# Side-chain swaps in a minibinder against a cyanobacterial nucleotidyl transferase domain protein

The target was a polymerase nucleotidyl transferase domain-containing protein from Cyanobacteriota.

Target sequence: MIKPMTSTPLPLVTREALKVFTQRLVENFAPQKVILFGSQARGDARWDSDADILVVMRFEGSSFEQRLLMLEVGAPSFPVDLLLCKPEAAAQRYGWGDPFIREALDHGEILHG

Starting binder sequence: SDEEKILIFEIYDTLLNQIYSLKKIKRANPGSDLDDLIDKLLQIRKDVAKIAEKDYGIDDLKN

A model of the two together, with the target as the first chain:
């Protein structure tokens, strides 16, 4: 049933869209973990909020080129801020107290892994 | 210091996100003149990676 006239805009980020994006990443790159964090994971996102996503995986070569390839292949239908870390870098940044890594690893919603 | 290392990663991550966003805008708006800005940000990204390696021993951001 469609509810006209009183609804806020539909969210740009949906769980269905997150599942599609995550599945594309899993199929093409075999990441160790894909974690949703930030406002989407806390449940206080606005309709136009980005999705904050941490991907932990091994890769060779440029972190920049790998992230760009993942966004091109994942083709998210929603705005995304993607963080990409090798497992040892994630552990190291966690130990330093990196607030984004700690929020993702301590409080994030695991989409894969 | 660990705080400085965290800031280096945050600067690098921000640069990557902005470069990606500009590429999306350029793709959606073929008449836009964003190439020079994107090229300059790509150079800053490389410079940040060099500083991270040279001054902080961080190899993860090379290339």
């Amino acid at each position: 049933m469609i509810k006209p006239m009183t609804s806020t805009p539909l969210p740009l980020v949906t769980r269905e869209a997150l599942k599609v994006f995550t599945q594309r990443l899993v199929e093409n790159f075999a990441p160790q973990k894909v974690i949703l964090f930030g406002s989407q994971a806390r449940g206080d996102a606005r309709w136009d909020s980005d999705a904050d996503i941490l991907v932990v995986m091994r890769f060779e070569g440029s972190s920049f080129e790998q992230r760009l390839l993942m966004l091109e292949v994942g083709a998210p239908s929603f705005p995304v801020d993607l963080l990409l870390c090798k497992p040892e870098a994630a552990a190291q940044r966690y130990g330093w107290g990196d607030p984004f890594i700690r929020e993702a690893l301590d409080h994030g919603e695991i989409l894969h892994g | 210091s660990d705080e400085e290392k965290i800031l280096i990663f945050e600067i690098y991550d921000t640069l990557l996100n902005q470069i990606y966003s500009l590429k999306k805008i350029k793709r959606a708006n073929p008449g836009s003149d964003l190439d020079d800005l994107i090229d300059k940000l790509l150079q800053i990204r490389k410079d940040v990676a060099k500083i991270a390696e040279k001054d902080y021993g961080i190899d993860d951001l090379k290339n």

All structures and binding outcomes below were computed, and none was measured in an experiment.

## Trial 1: leucine 16 to arginine

Changing leucine 16 to arginine, in the binder's first helix, gave a poorer predicted binder than the starting design. Neither could be placed reliably on the target, so contacts offered no explanation. The starting design remained the current lead.

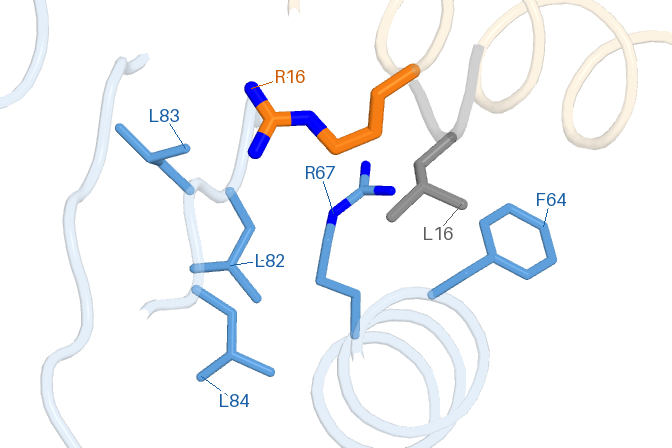
Leucine 16 (gray) to arginine (orange), with target residues including Phe64, Arg67 and Leu83 in blue. Here and below, any dashes link polar atoms that lie close in one sampled model; the text counts only contacts that most of the models share.

## Trial 2: phenylalanine 9 to tyrosine

Predicted affinity increased on swapping phenylalanine 9 to tyrosine in the first helix. The binder now took up a credible position, with Tyr9 against the target's Arg93 and Trp96. An aromatic ring suits their flat side chains, and the added hydroxyl may have suited the partly polar surroundings. Tyr9 was carried forward.

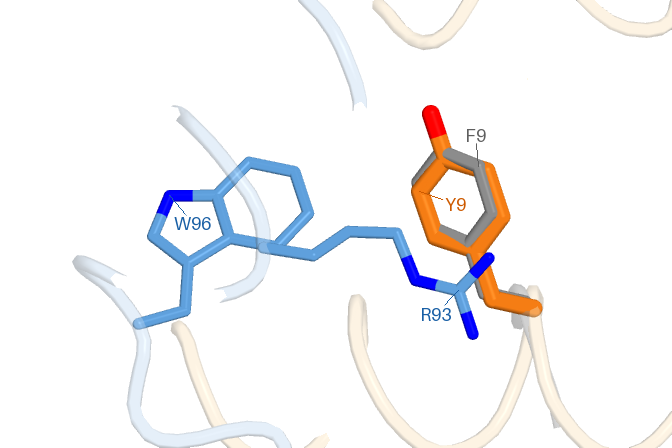
Phenylalanine 9 to tyrosine, beside target Arg93 and Trp96.

## Trial 3: tyrosine 9 to glutamate

The swap of tyrosine 9 to glutamate was predicted to be strongly deleterious. The ring that had rested against target Arg93 and Trp96 was gone, and the binder's placement became uncertain. A negative charge near arginine apparently could not replace a broad aromatic surface. Tyr9 stayed.

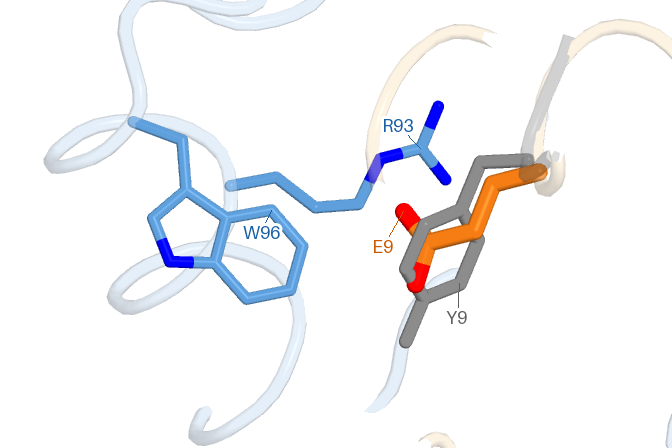
Tyrosine 9 to glutamate, superimposed on the earlier design's pose, with target Arg93 and Trp96.

## Trial 4: leucine 42 to lysine

In the second helix, changing leucine 42 to lysine was predicted to be neutral. Both residues lay against target Phe64, suggesting that the hydrocarbon stem of lysine could stand in for leucine. The swap was not kept.

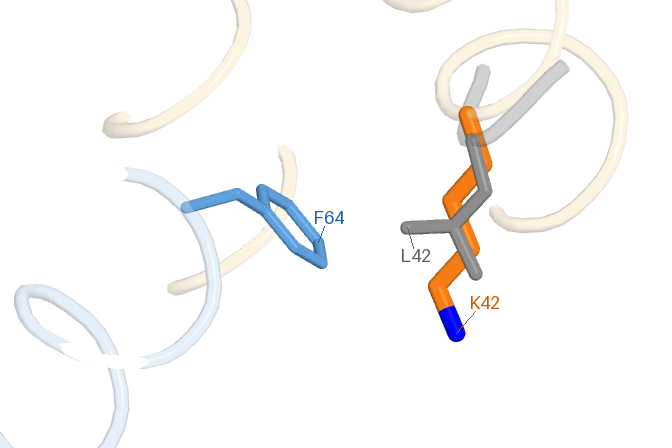
Leucine 42 to lysine, next to target Phe64.

## Trial 5: aspartate 2 to glutamate

Swapping aspartate 2 to glutamate, at the start of the first helix, left predicted affinity about the same. The longer side chain preserved both the charge and the contact with target Trp96. The current lead retained Asp2.

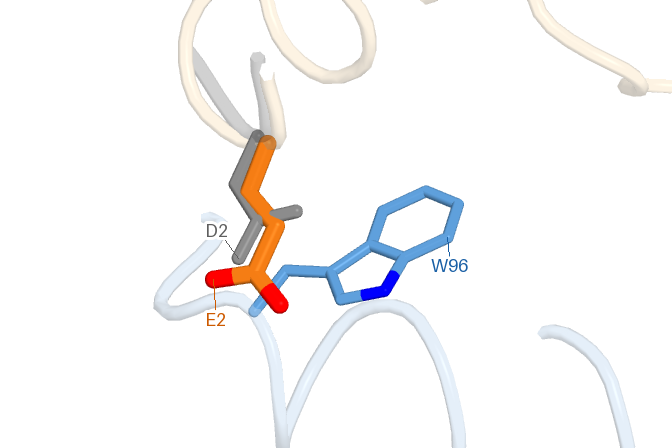
Aspartate 2 to glutamate, with target Trp96.

## Trial 6: tyrosine 12 to glutamate

The modelled interface improved with the first-helix swap of tyrosine 12 to glutamate. Tyrosine had only grazed target Ser63 and Phe64, whereas glutamate formed a salt bridge with target Arg67.

Elsewhere, binder Ile6 and Leu16 gained contacts with target Pro99 and Leu68, respectively, and binder Tyr20 hydrogen-bonded to the backbone of target Leu71. Binder Glu10 no longer sat near the like charge of target Asp98, although binder Asp13 lost its contact with target Leu83 and its salt bridge with target Arg93. The benefit probably reflected both the new charge pair and this wider resettling. Glu12 joined the current lead.

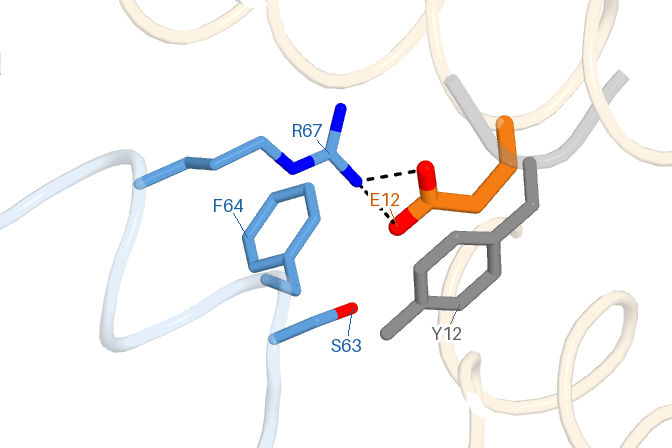
Tyrosine 12 to glutamate, with target Ser63, Phe64 and Arg67.

## Trial 7: isoleucine 6 to methionine

After the swap of isoleucine 6 to methionine in the first helix, the design was predicted to bind worse. Methionine kept the contacts with target Trp96 and Pro99 and also reached Asp98 and Phe100. Meanwhile, target Phe64 gained contact with binder Glu12 but lost it with binder Leu42. The extra reach may not have repaid the cost of ordering a more flexible side chain. Ile6 was retained.

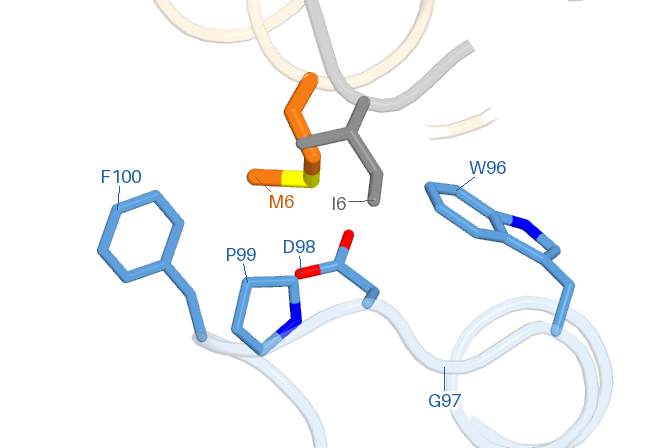
Isoleucine 6 to methionine, beside the target segment from Trp96 to Phe100.

## Trial 8: asparagine 63 to methionine

Changing asparagine 63 to methionine, at the tip of the binder's C-terminal loop, made little difference to predicted affinity. Either residue merely brushed target Ser62, so a hydrophobic side chain presumably had little to bury itself against. The swap was set aside.

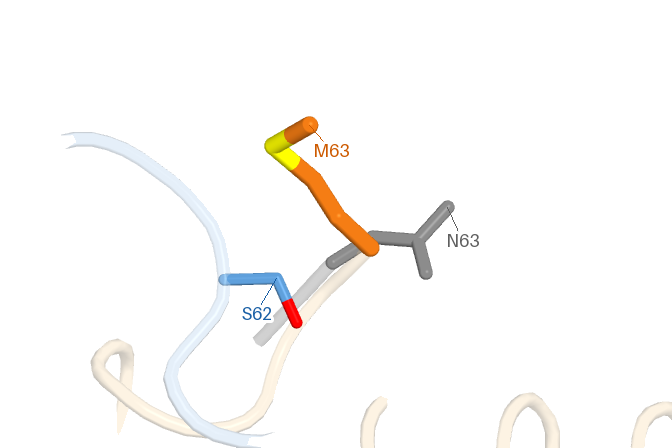
Asparagine 63 to methionine, near target Ser62.

## Trial 9: tyrosine 9 to phenylalanine

Returning tyrosine 9 to phenylalanine was predicted to be neutral. The ring still met target Arg93 and Trp96, though binder Glu12 lost its salt bridge to target Arg67 and binder Leu42 parted from target Phe64. With Glu12 present, the hydroxyl thus seemed dispensable, and the contacts did not explain why it had helped earlier. The current lead kept Tyr9.

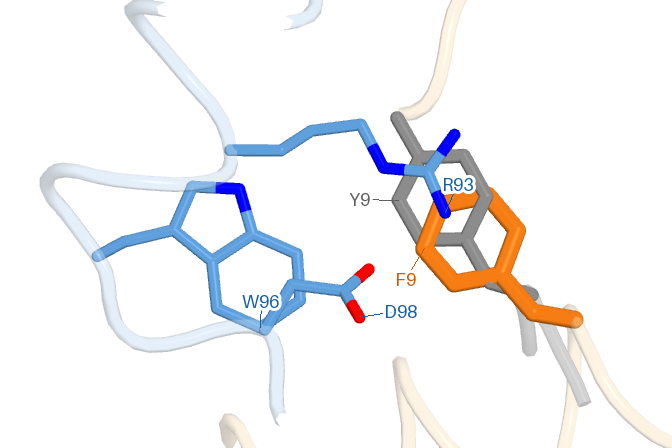
Tyrosine 9 to phenylalanine, with target Arg93, Trp96 and Asp98.

## Trial 10: glutamate 12 to glycine

Predicted affinity decreased sharply on changing glutamate 12 to glycine. The carboxylate that had paired with target Arg67 was removed, and the model no longer settled on a dependable binding position. Since the previous trial had lost that bridge at no evident cost, glycine's tendency to destabilize helices may also have contributed. Glu12 stayed.

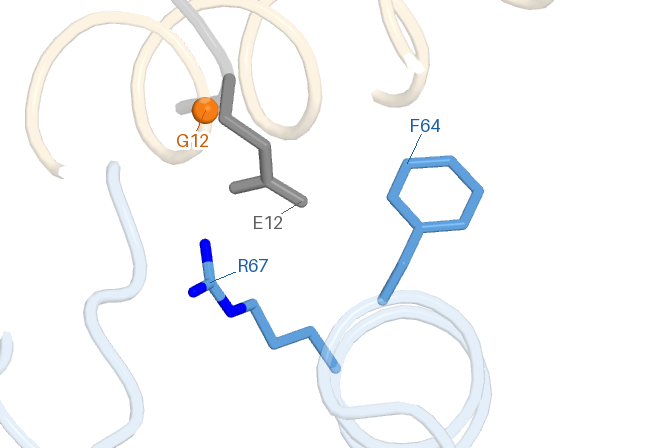
Glutamate 12 to glycine, with target Phe64 and Arg67.

## Trial 11: lysine 62 to alanine

The swap of lysine 62 to alanine, in the C-terminal loop, gave a comparable predicted binder. Lysine had made only glancing contact with target Ser62 and Ser63, and alanine still skimmed Ser62. Little seemed to depend on this side chain, and the current lead was unchanged.

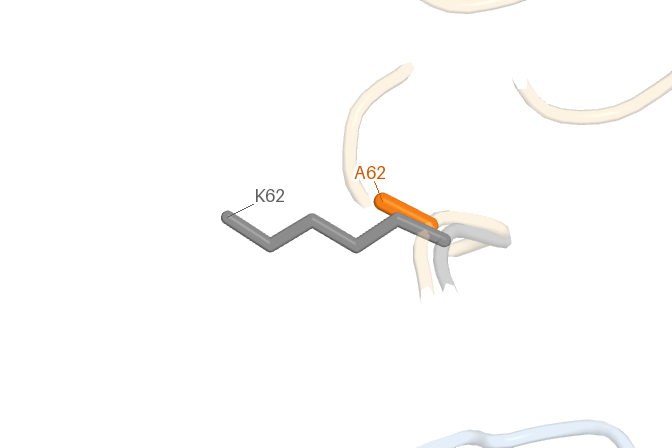
Lysine 62 to alanine, with no target residue near enough to be drawn.

## Trial 12: lysine 23 to leucine

Late in the first helix, changing lysine 23 to leucine was predicted to be beneficial. Both side chains leaned on target Leu68, so the gain came without a new partner. Leucine probably matched that nonpolar surface better and avoided holding a charge beside it. Leu23 was carried forward.

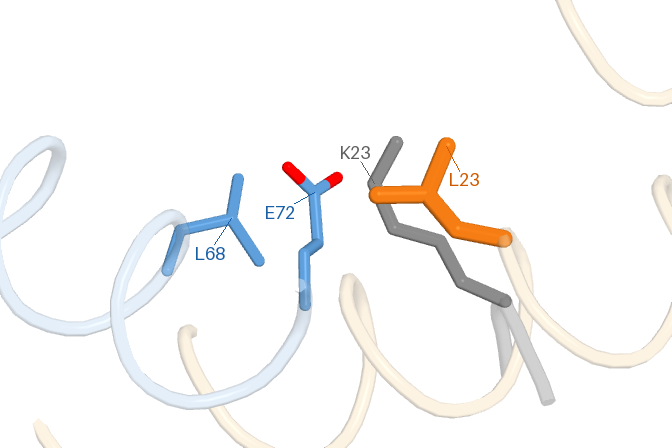
Lysine 23 to leucine, near target Leu68 and Glu72.

## Trial 13: leucine 42 to glutamine

The modelled interface deteriorated with the swap of leucine 42 to glutamine. Contact with target Phe64 persisted, and polarity alone was an unlikely cause because lysine had been tolerated in an earlier lead. Glutamine has a shorter hydrocarbon stem than lysine, which may have brought its polar end too near the ring. Leu42 was kept.

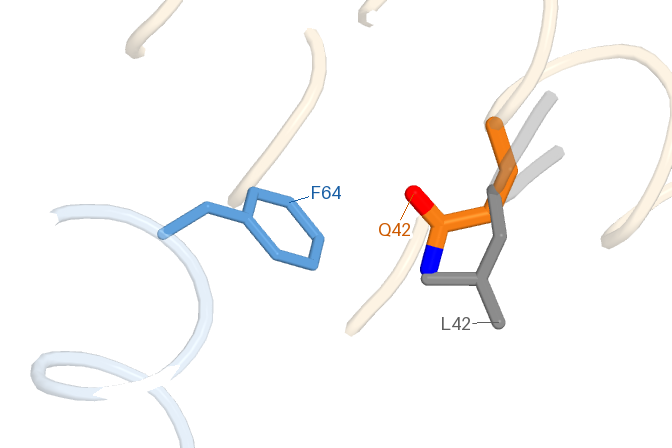
Leucine 42 to glutamine, beside target Phe64.

## Trial 14: leucine 16 to methionine

Swapping leucine 16 to methionine produced a better predicted binder. Leucine had touched target Phe64, Arg67, Leu68 and Leu71; methionine kept all but Leu71, and binder Asp13 lost a salt bridge it had by then formed with target Arg67. These losses did not explain the gain, though an unbranched, flexible side chain may have fitted the target helix with less strain. Met16 entered the current lead.

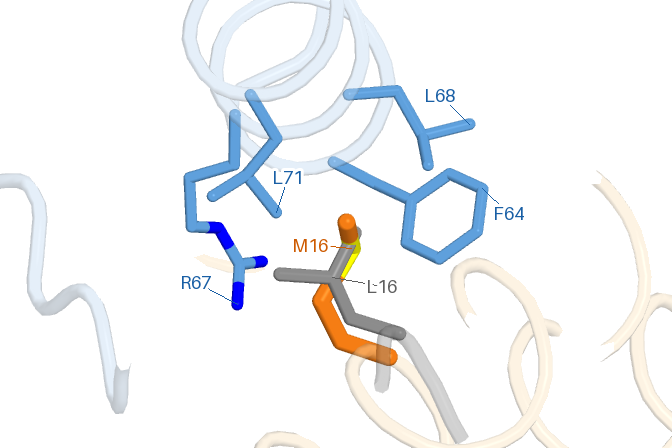
Leucine 16 to methionine, among target Phe64, Arg67, Leu68 and Leu71.

## Trial 15: arginine 45 to leucine

With the second-helix swap of arginine 45 to leucine, the design was predicted to bind far worse. Both residues contacted target Phe64. Binder Asp60 lost touch with target Ala89, while binder Ile6 reached target Asp98 and binder Asp13 regained its bridge to target Arg67. These shifts did not readily account for so large a drop; arginine's length or charge may have helped position the binder's terminal loop. Arg45 was retained.

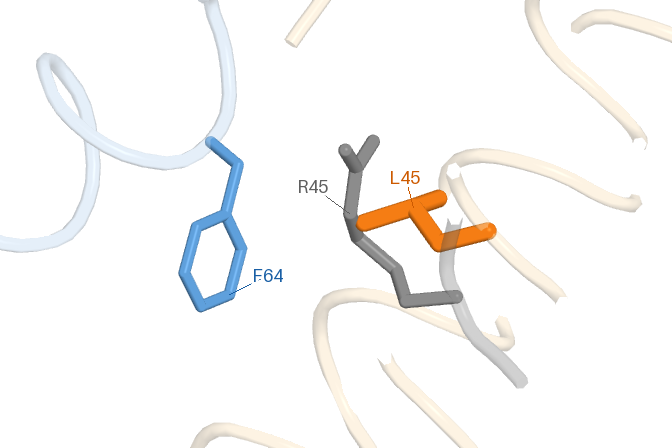
Arginine 45 to leucine, with target Phe64.

## Trial 16: methionine 16 to tryptophan

Changing methionine 16 to tryptophan decreased predicted affinity. Tryptophan kept methionine's partners, reached target Leu71 and hydrogen-bonded to the backbone of target Phe64. Binder Asp13 also paired with target Arg67 and escaped the like charge of target Asp81. However, binder Leu23 separated from target Leu68, and binder Ile6 traded target Pro99 for Asp98. The bulky ring may have gained local contacts at the expense of nonpolar packing along the helix. Met16 stayed.

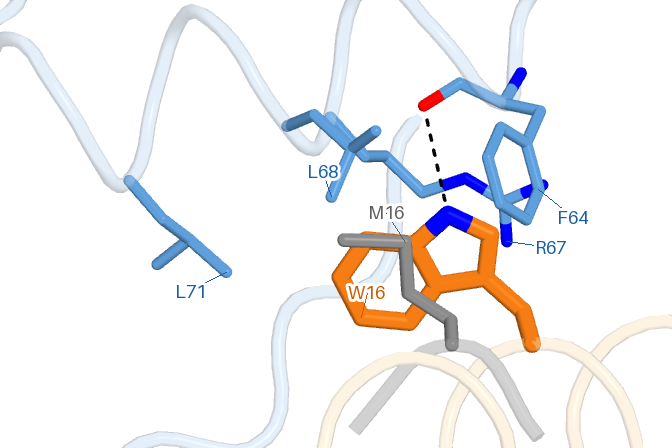
Methionine 16 to tryptophan, among target Phe64, Arg67, Leu68 and Leu71.

## The resulting design and what the target favored

The best design overall came from trial 14: SDEEKILIYEIEDTLMNQIYSLLKIKRANPGSDLDDLIDKLLQIRKDVAKIAEKDYGIDDLKN

It combined Tyr9, Glu12, Met16 and Leu23, had a confidently modelled interface, and was predicted to bind far better than the start.

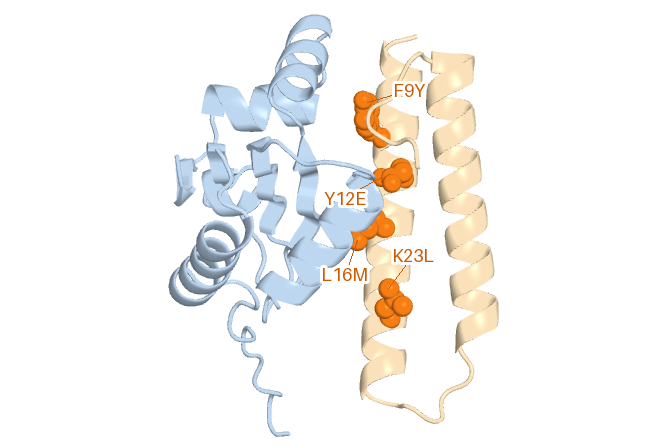
The whole complex, with the target pale blue, the binder pale orange and the side chains that differ from the start as orange spheres.

The binder's first helix carried most of the interface. There, the predictions favored an aromatic ring at position 9 against target Arg93 and Trp96, isoleucine over methionine at 6 beside target Trp96 and Pro99, and glutamate at 12 facing target Arg67. The target's nonpolar surface around Phe64 and Leu68 was best matched by methionine at 16 and leucine at 23, supported from the second helix by leucine or lysine at 42 and arginine at 45.

The swaps tried at binder positions 2, 62 and 63 mattered little. The predictions argued most strongly against glutamate at 9, glycine at 12 and leucine at 45, and also against glutamine at 42 and arginine or tryptophan at 16. They favored side chains of suitable size and chemistry over those that simply touched more of the target.